Shaping an antibody Fv against the fluoride channel FluC

The surface this antibody covers on FluC, a bacterial fluoride-specific ion channel, is formed by two helical stretches and the loops that follow them. It mixes aromatic side chains, charged groups and exposed backbone.

Target sequence: MFEKLALVALAGAAGTLARYWLSGVVYEVAGRDFPWGTAVVNILGCFLFGLVWELGGERMLLRTESRLVLLTGFMGAFTTFSTFIFESSAFLEDGRILPALANVGFQTVLGFAAMFGGLLLGRLL

Starting Fv: VH: EVQLVESGGGLVQPGGSLRLSCAASGFTFSYRNMNWVRQAPGKGLEWVGEIKDKANGYTTHYAESVKGRFTISRDDSKNSLYLQMNSLKTEDTAVYYCARTGRLFGNPGRLPSGLDPWGQGTTVTVSS VL: DIVMTQTPLSLSVTPGQPASISCKSSQSLVNSYGYTYLNWVLQKPGQSPQRLIYEASFRDSGVPDRFSGSGSGTDFTLKISRVEAEDVGVYYCMQSYEPPTFGQGTKLEIK

Modelled complex:
């Protein structure tokens, strides 16, 4: 029990650091007028979640605790719903309804596409 | 469209008082920190002070040159920012702008950044 | 207070030629997370100020590609690759790390 919790915690720390780094890089390249950093980590996370799920579940390639550690630990910290909502609400607070709807809509649609893409790729491998 | 419109400027004698207003529209005023900035004729920009949003308790901060003489207040129900200027001096002659504290995205979430937008300004002349 | 020093205070430039404005702060404008609290503000003749560059190097919406900002820490530069008639006005660097302070301004004129 302690070993499983330790691996989940370490994976969570790694997921947090990966999100911090990747979103930071995206903001430095794309600017800070729109929450591109959060969008990239969330969409990529959806893709990776689907991929790990299919490889770990149906394909048995990641059977042991690896799926729990990767999906609950790493992916749980790598993506963020609260930041996504906070950033969308900031547009609303600024009176900018169109960017708020665009952020919510585009991340949701691409999140679904990325998840299905990850699942499909996992099936083929 | 976000707009800031100043009013209340005019001619006043040294030692007098004047109250400036700034009407805000196009955004949720109560969530935003607001600022006054002035520009003396032929001179550069000088920050006058700020008032924080409701969440930060409406705390105020002032430039040393105006501390004790100027008071910033706001009425979120009217989307209005105010500058009460007392004990006016000739060096207070300037165009006065209201400006909203800017906001950008980052880690974590959002950051205050600069002043955006600015109003059109209102002219205050302090002269004998 | 953070002192912002601009050079030069005046520029006269032939249209189509480059221009460069320097800004130096009395202390670092970079916070512990790596964000740089340096803005460039343009005041065109007869107009109120408007934000041009944020975080030292990012153009605000609608700002032409000929404007570029650079620098870090205490030394910052605004460059205009090809000056146009619409670029005339006074350019201010401004810090927002603490309560805002401005450089003295650089007046850009067409020769």
């Amino acid at each position: 029990m302690f070993e499983k919790l330790a691996l989940v915690a370490l994976a969570g720390a790694a997921g947090t650091l990966a999100r911090y780094w990747l979103s930071g890089v995206v903001y430095e390249v794309a600017g800070r007028d729109f929450p591109w950093g959060t969008a990239v980590v969330n969409i990529l996370g959806c893709f990776l979640f689907g991929l790990v799920w299919e490889l770990g579940g149906e394909r048995m390639l990641l059977r042991t605790e690896s799926r729990l550690v990767l999906l609950t630990g790493f992916m749980g910290a790598f993506t963020t719903f609260s930041t996504f909502i906070f950033e969308s609400s900031a547009f609303l607070e600024d009176g900018r309804i169109l960017p708020a709807l665009a952020n919510v809509g585009f991340q949701t649609v691409l999140g679904f596409a990325a998840m299905f893409g990850g699942l499909l790729l996992g099936r083929l491998l | 469209e976000v707009q800031l419109v100043e009013s209340g400027g005019g001619l006043v004698q040294p030692g007098g008082s004047l109250r400036l207003s700034c009407a805000a529209s196009g955004f949720t005023f109560s969530y935003r920190n607001m600022n006054w900035v002035r520009q003396a004729p032929g001179k550069g920009l000088e920050w006058v002070g700020e008032i924080k949003d409701k969440a930060n308790g409406y705390t105020t901060h002032y430039a040393e040159s105006v501390k004790g003489r100027f008071t910033i207040s706001r009425d979120d129900s009217k989307n209005s920012l105010y500058l009460q200027m007392n004990s006016l001096k000739t060096e207070d002659t300037a165009v006065y702008y209201c400006a909203r504290t800017g906001r950008l995205f980052g880690n974590p979430g959002r950051l205050p950044s600069g002043l955006d937008p600015w109003g059109q300004g209102t002219t205050v002349t302090v002269s004998s | 207070d953070i002192v912002m020093t601009q050079t030069p205070l005046s520029l006269s430039v032939t249209p189509g030629q480059p221009a460069s404005i320097s800004c130096k702060s009395s202390q670092s404008l970079v916070n512990s997370y790596g964000y740089t609290y340096l803005n460039w503000v343009l005041q065109k003749p007869g107009q109120s100020p408007q934000r041009l560059i944020y975080e030292a190097s990012f153009r605000d919406s609608g700002v032409p590609d000929r404007f570029s900002g650079s620098g870090s820490g205490t030394d910052f530069t605004l460059k205009i690759s090809r000056v146009e008639a619409e670029d005339v006005g006074v350019y201010y660097c401004m810090q927002s790390y603490e309560p805002p302070t401005f450089g003295q301004g650089t007046k850009l004129e067409i020769k």

Numbering runs sequentially along each chain, with binder residues marked VH or VL. The structures are predictions, and every change in binding is a computer model's judgment of them, not a measurement. Each step mutates the template, the best design so far, and is compared with it.

The first step, VH Tyr31Ser + Arg103Leu, is predicted to boost binding. In CDR-H1, VH Tyr31 rests against target Glu93, which serine only grazes. In CDR-H3, VH Arg103 forms salt bridges with target Glu93 and Asp94, whereas leucine has no lasting partner. VH Asn107 gains packing against target Ser23, but the contacts do not readily explain the improvement. Both mutations enter the template.

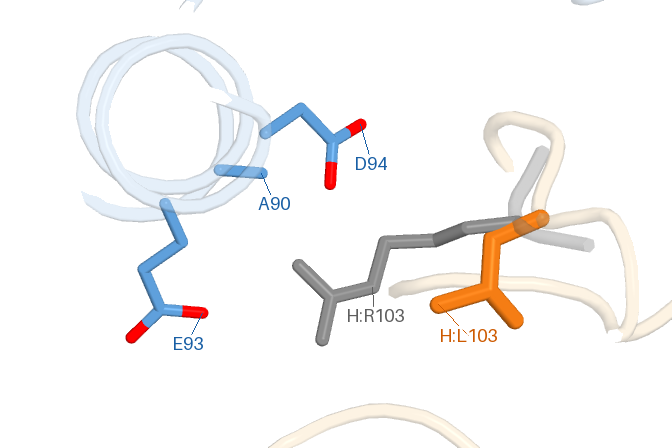
VH Arg103Leu is shown near target Ala90, Glu93 and Asp94, with the old side chain gray, the new one orange and target residues blue. Only one of the repeated predictions is pictured each time, with dashes for its possible hydrogen bonds; the text goes by what most predictions agree on, which may be fewer bonds.

Next, VH Asn33Ser + Leu111Ile is predicted to be helpful. Neither residue at VH 33, in CDR-H1, holds a contact with the target, and both isomers at VH 111, in CDR-H3, merely brush target Arg32. VH Phe105 picks up packing against that arginine, a contact also seen in the starting design. The benefit may be indirect, through loop shape. Both mutations are carried forward.

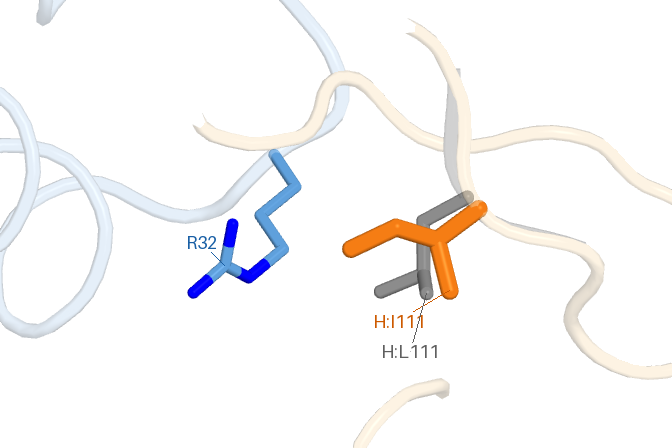
VH Leu111Ile is shown beside target Arg32.

With VH Arg110Lys + VL Tyr35Asn, binding is predicted to diminish. In the template, VH Arg110 of CDR-H3 lies against target Phe86 and Ala90 and forms a salt bridge with target Asp94. Lysine keeps the packing but loses the bridge, despite its equal charge. In CDR-L1, VL 35 trades ring packing against target Arg32 for a hydrogen bond to it. VH Asn107 also loses its hydrogen bond to the backbone of target Tyr20. Either mutation could be responsible, and neither is kept.

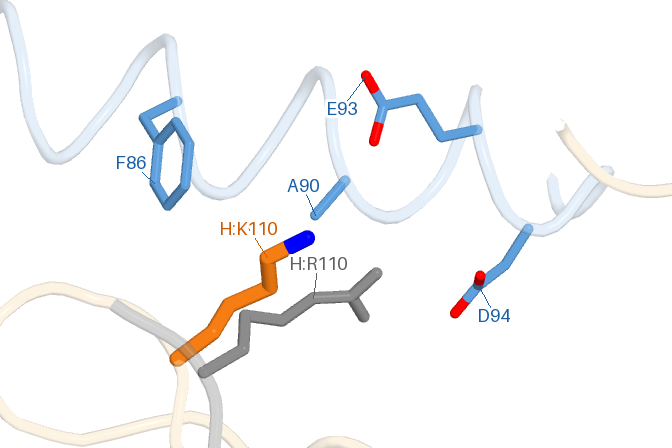
VH Arg110Lys is shown with target Phe86, Ala90, Glu93 and Asp94.

The CDR-H3 pair VH Leu104Tyr + Arg110Phe is predicted to be very harmful. Tyrosine meets target Arg32 as leucine does, and phenylalanine still covers target Phe86 and Ala90, but an uncharged ring cannot form the salt bridge to target Asp94. VH Arg100 takes up a bridge to that aspartate without rescuing the design. The lost charge or the bulk of the new rings may be the cost, and the template stands.

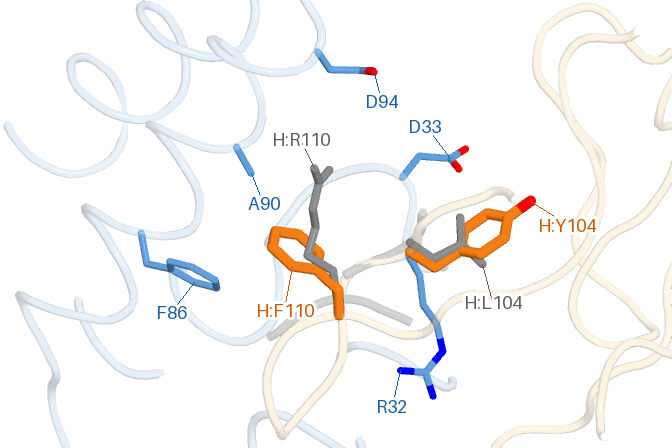
VH Leu104Tyr + Arg110Phe is shown with target Arg32, Asp33, Phe86, Ala90 and Asp94.

On its own, VH Phe105Asn is predicted to diminish binding sharply. This CDR-H3 ring nestles among target Tyr27, Arg32, Asp33, Phe34, Pro35, Glu87 and Phe91, while its backbone hydrogen-bonds to target Arg32. Asparagine preserves the backbone bonding and adds a hydrogen bond of its own, yet packs only against target Tyr27, Arg32 and Pro35. An extra polar contact apparently cannot repay the loss of a ring that fills a partly aromatic pocket. Phenylalanine stays.

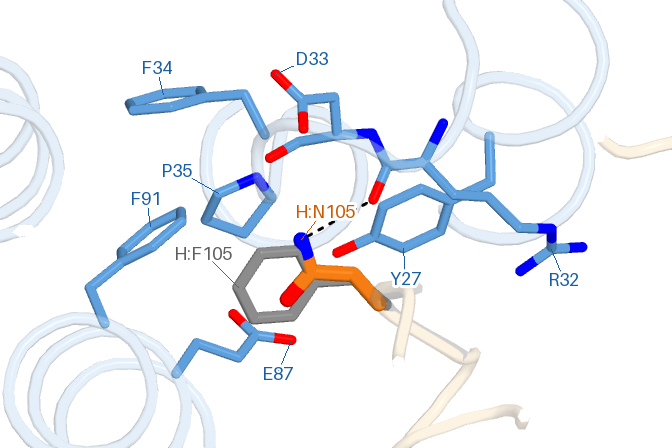
VH Phe105Asn is shown among target Tyr27, Arg32, Asp33, Phe34, Pro35, Glu87 and Phe91.

The step VH Phe105Ala + Asn107Gly is predicted to be very harmful. Alanine retains a backbone hydrogen bond with target Arg32, but its packing shrinks to target Asp33 and Phe91. Further along CDR-H3, VH Asn107 sits against target Tyr20 and Ser23, hydrogen-bonding to the former's backbone and the latter's side chain. Glycine gives all this up. Trimming both side chains probably loosens the loop's hold, and the pair is discarded.

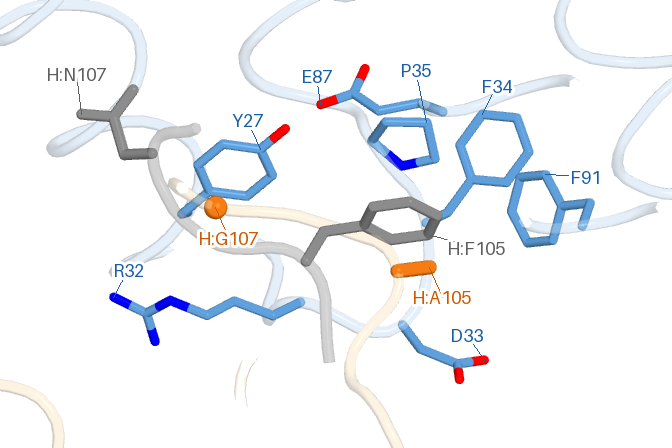
VH Phe105Ala + Asn107Gly is shown with target residues including Tyr27, Arg32, Asp33, Glu87 and Phe91.

In CDR-H1, VH Phe27Tyr is predicted to be harmless, leaving binding about the same. Either ring leans on target Asp94, and the added hydroxyl finds no hydrogen-bond partner on the target. The shared ring therefore seems to be the useful part. The template keeps phenylalanine.

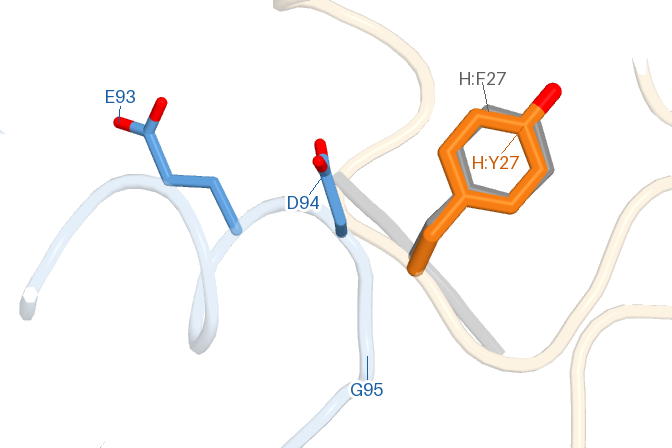
VH Phe27Tyr is shown beside target Glu93, Asp94 and Gly95.

In the same loop, VH Gly26Asn + Phe27Lys is predicted to diminish binding. The glycine skims target Asp94 and Gly95, and the ring rests on that aspartate, but neither replacement keeps a stable contact. VH Thr28 also loses its main-chain hydrogen bond with target Glu93. Placing lysine near acidic residues does not guarantee a salt bridge, and here the pair may unsettle the loop. The template is unchanged.

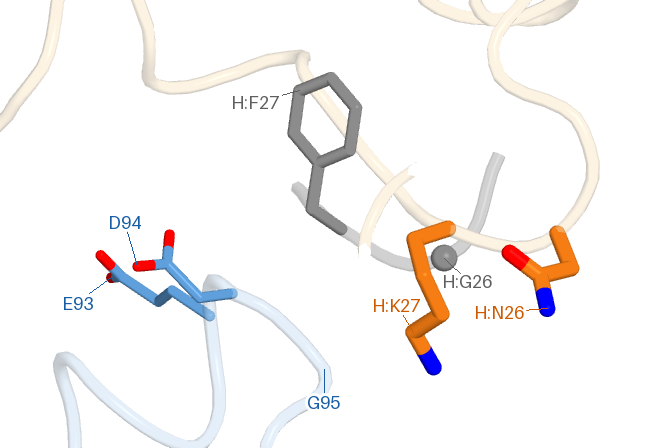
VH Gly26Asn + Phe27Lys is shown with target Glu93, Asp94 and Gly95.

The CDR-L1 mutation VL Tyr33Asp is predicted to boost binding. The tyrosine makes only glancing contact with target Tyr20, and the aspartate has no persistent target partner. Elsewhere, VH Ile111 settles against target Arg32. That may contribute, although the contacts at the mutated position offer no explanation. The mutation joins the template.

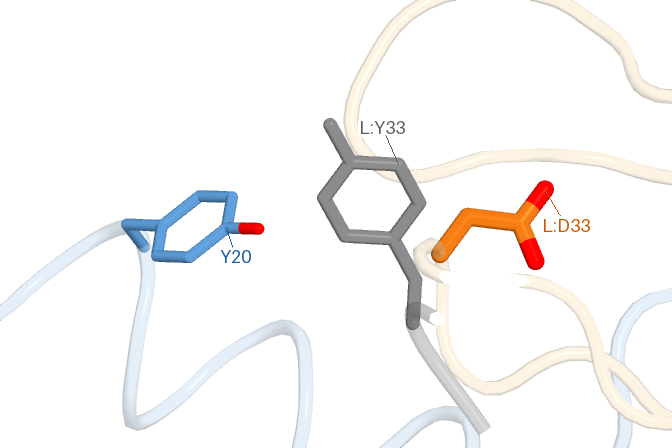
VL Tyr33Asp is shown near target Tyr20.

Back in CDR-H1, VH Phe27Leu is predicted to be harmful. Packing against target Asp94 gives way to faint contact with target Glu93, Asp94 and Gly95. Since tyrosine is tolerated here, while leucine and the lysine-containing pair fall short, the position seems to need a flat aromatic ring more than hydrophobicity alone. Leucine is not adopted.

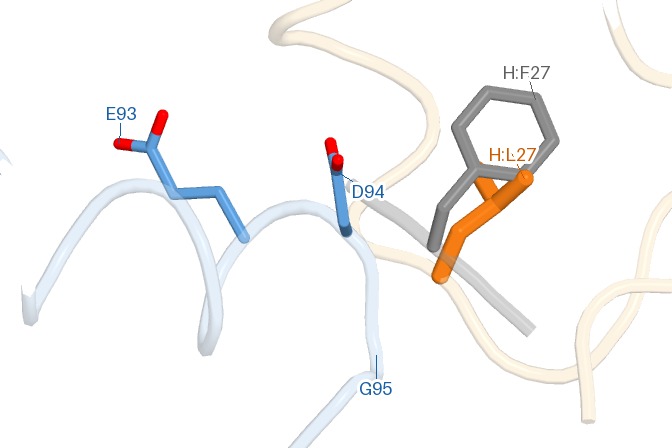
VH Phe27Leu is shown beside target Glu93, Asp94 and Gly95.

Combining VH Gly109Ala + VL Tyr54Arg is predicted to diminish binding greatly. Alanine in CDR-H3 firms up a marginal contact with target Phe86. The framework residue VL Tyr54 lies against target Arg32 and Asp33, hydrogen-bonding to their backbones and to the aspartate side chain. Arginine replaces this network with a salt bridge to target Asp33. Other contacts disappear too, including the bond from VH Asn107 to target Tyr20. Charge pairing may be a poor substitute for the tyrosine's close fit, though losing glycine could also strain CDR-H3. Neither mutation is retained.

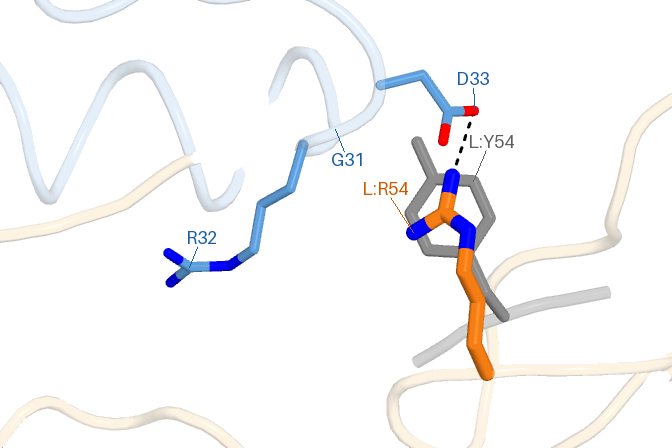
VL Tyr54Arg is shown with target Gly31, Arg32 and Asp33.

For VH Phe105Trp + Arg110Met, the predicted effect is very harmful. Tryptophan keeps the pocket contacts and also reaches target Ala90. Methionine, however, abandons the arginine's contacts with target Phe86, Ala90 and Asp94. In CDR-H1, VH Phe27 loses its packing against target Asp94, and VH Thr28 its hold on target Glu93. Removing the arginine is a plausible cause, but the larger ring might also shift the binder. The template stays as it is.

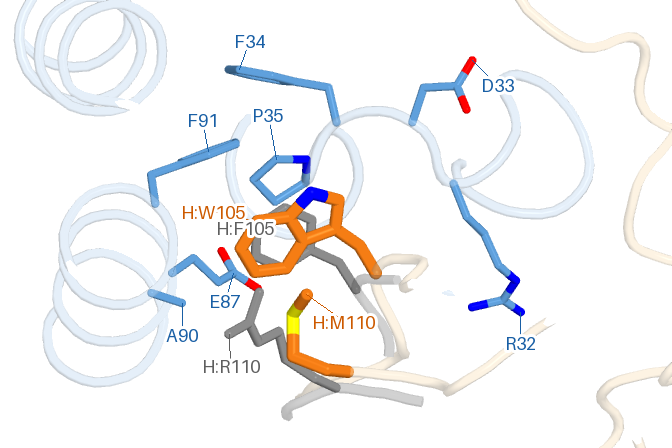
VH Phe105Trp + Arg110Met is shown with target residues including Arg32, Phe34, Glu87, Ala90 and Phe91.

Binding is predicted to diminish steeply with VH Leu104Tyr + Asn107Gly. Tyrosine preserves the packing against target Arg32, while glycine loses the packing and hydrogen bonds at target Tyr20 and Ser23. VH Arg110 also slips off target Phe86. The missing amide is the more visible explanation, but each mutation has appeared in another unfavorable pair and neither is tested alone. Both are left out.

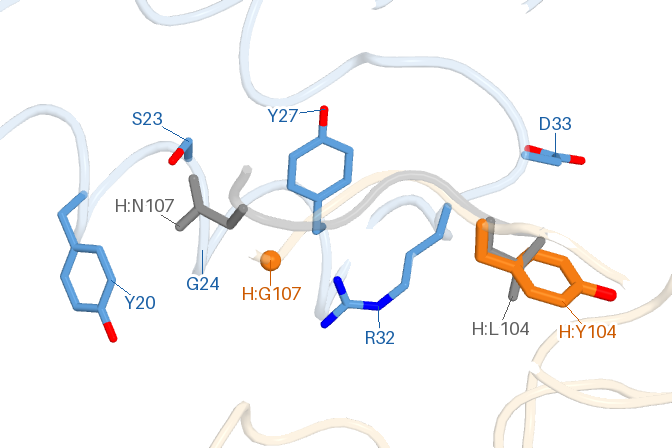
VH Leu104Tyr + Asn107Gly is shown with target Tyr20, Ser23, Gly24, Tyr27, Arg32 and Asp33.

The step VH Gly109Trp + VL Tyr54Ser is predicted to be severely harmful. Tryptophan gains packing against target Thr83 and Phe86, but the short serine keeps none of the tyrosine's contacts with target Arg32 and Asp33. VH Phe105 also loses part of its backbone hydrogen bonding to target Arg32. Again, added packing may fail to offset the missing tyrosine, or CDR-H3 may need its glycine. The pair is not kept.

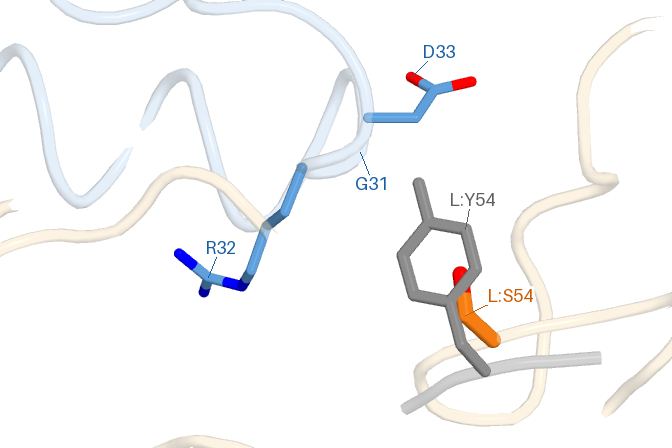
VL Tyr54Ser is shown with target Gly31, Arg32 and Asp33.

The best design overall carries VH Tyr31Ser + Asn33Ser + Arg103Leu + Leu111Ile and VL Tyr33Asp. It is predicted to bind far better than the starting Fv, with moderate confidence in the modelled interface.

Final Fv: VH: EVQLVESGGGLVQPGGSLRLSCAASGFTFSSRSMNWVRQAPGKGLEWVGEIKDKANGYTTHYAESVKGRFTISRDDSKNSLYLQMNSLKTEDTAVYYCARTGLLFGNPGRIPSGLDPWGQGTTVTVSS VL: DIVMTQTPLSLSVTPGQPASISCKSSQSLVNSDGYTYLNWVLQKPGQSPQRLIYEASFRDSGVPDRFSGSGSGTDFTLKISRVEAEDVGVYYCMQSYEPPTFGQGTKLEIK

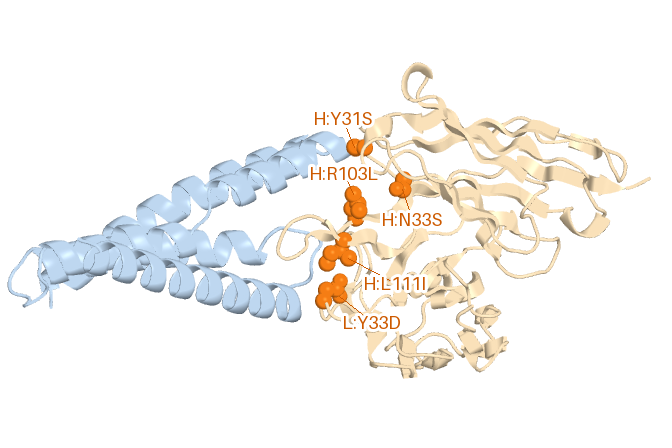
The whole final complex is shown with the target pale blue, the binder pale orange and side chains that differ from the start as orange spheres.

Against this surface, the predictions favor preserving the central contacts and making changes around them. The clearest preference is phenylalanine at VH 105, in the pocket lined by target Tyr27, Phe34, Pro35 and Phe91. VH 27 is best left aromatic, as phenylalanine or tyrosine against target Asp94. Paired mutations suggest, less directly, keeping VH Arg110 for packing and a salt bridge, VH Asn107 for hydrogen bonds to target Tyr20 and Ser23, and VL Tyr54 along the target loop. VH Leu104, VL Tyr35 and the acidic VL Glu55 help surround target Arg32.

The predictions disfavor shrinking the pocket ring, removing the ring at VH 27, and the combinations that strip those polar contacts or enlarge VH 104 or VH 109. An added contact or a complementary charge is not enough to expect tighter binding when it comes at the expense of a side chain that already fits.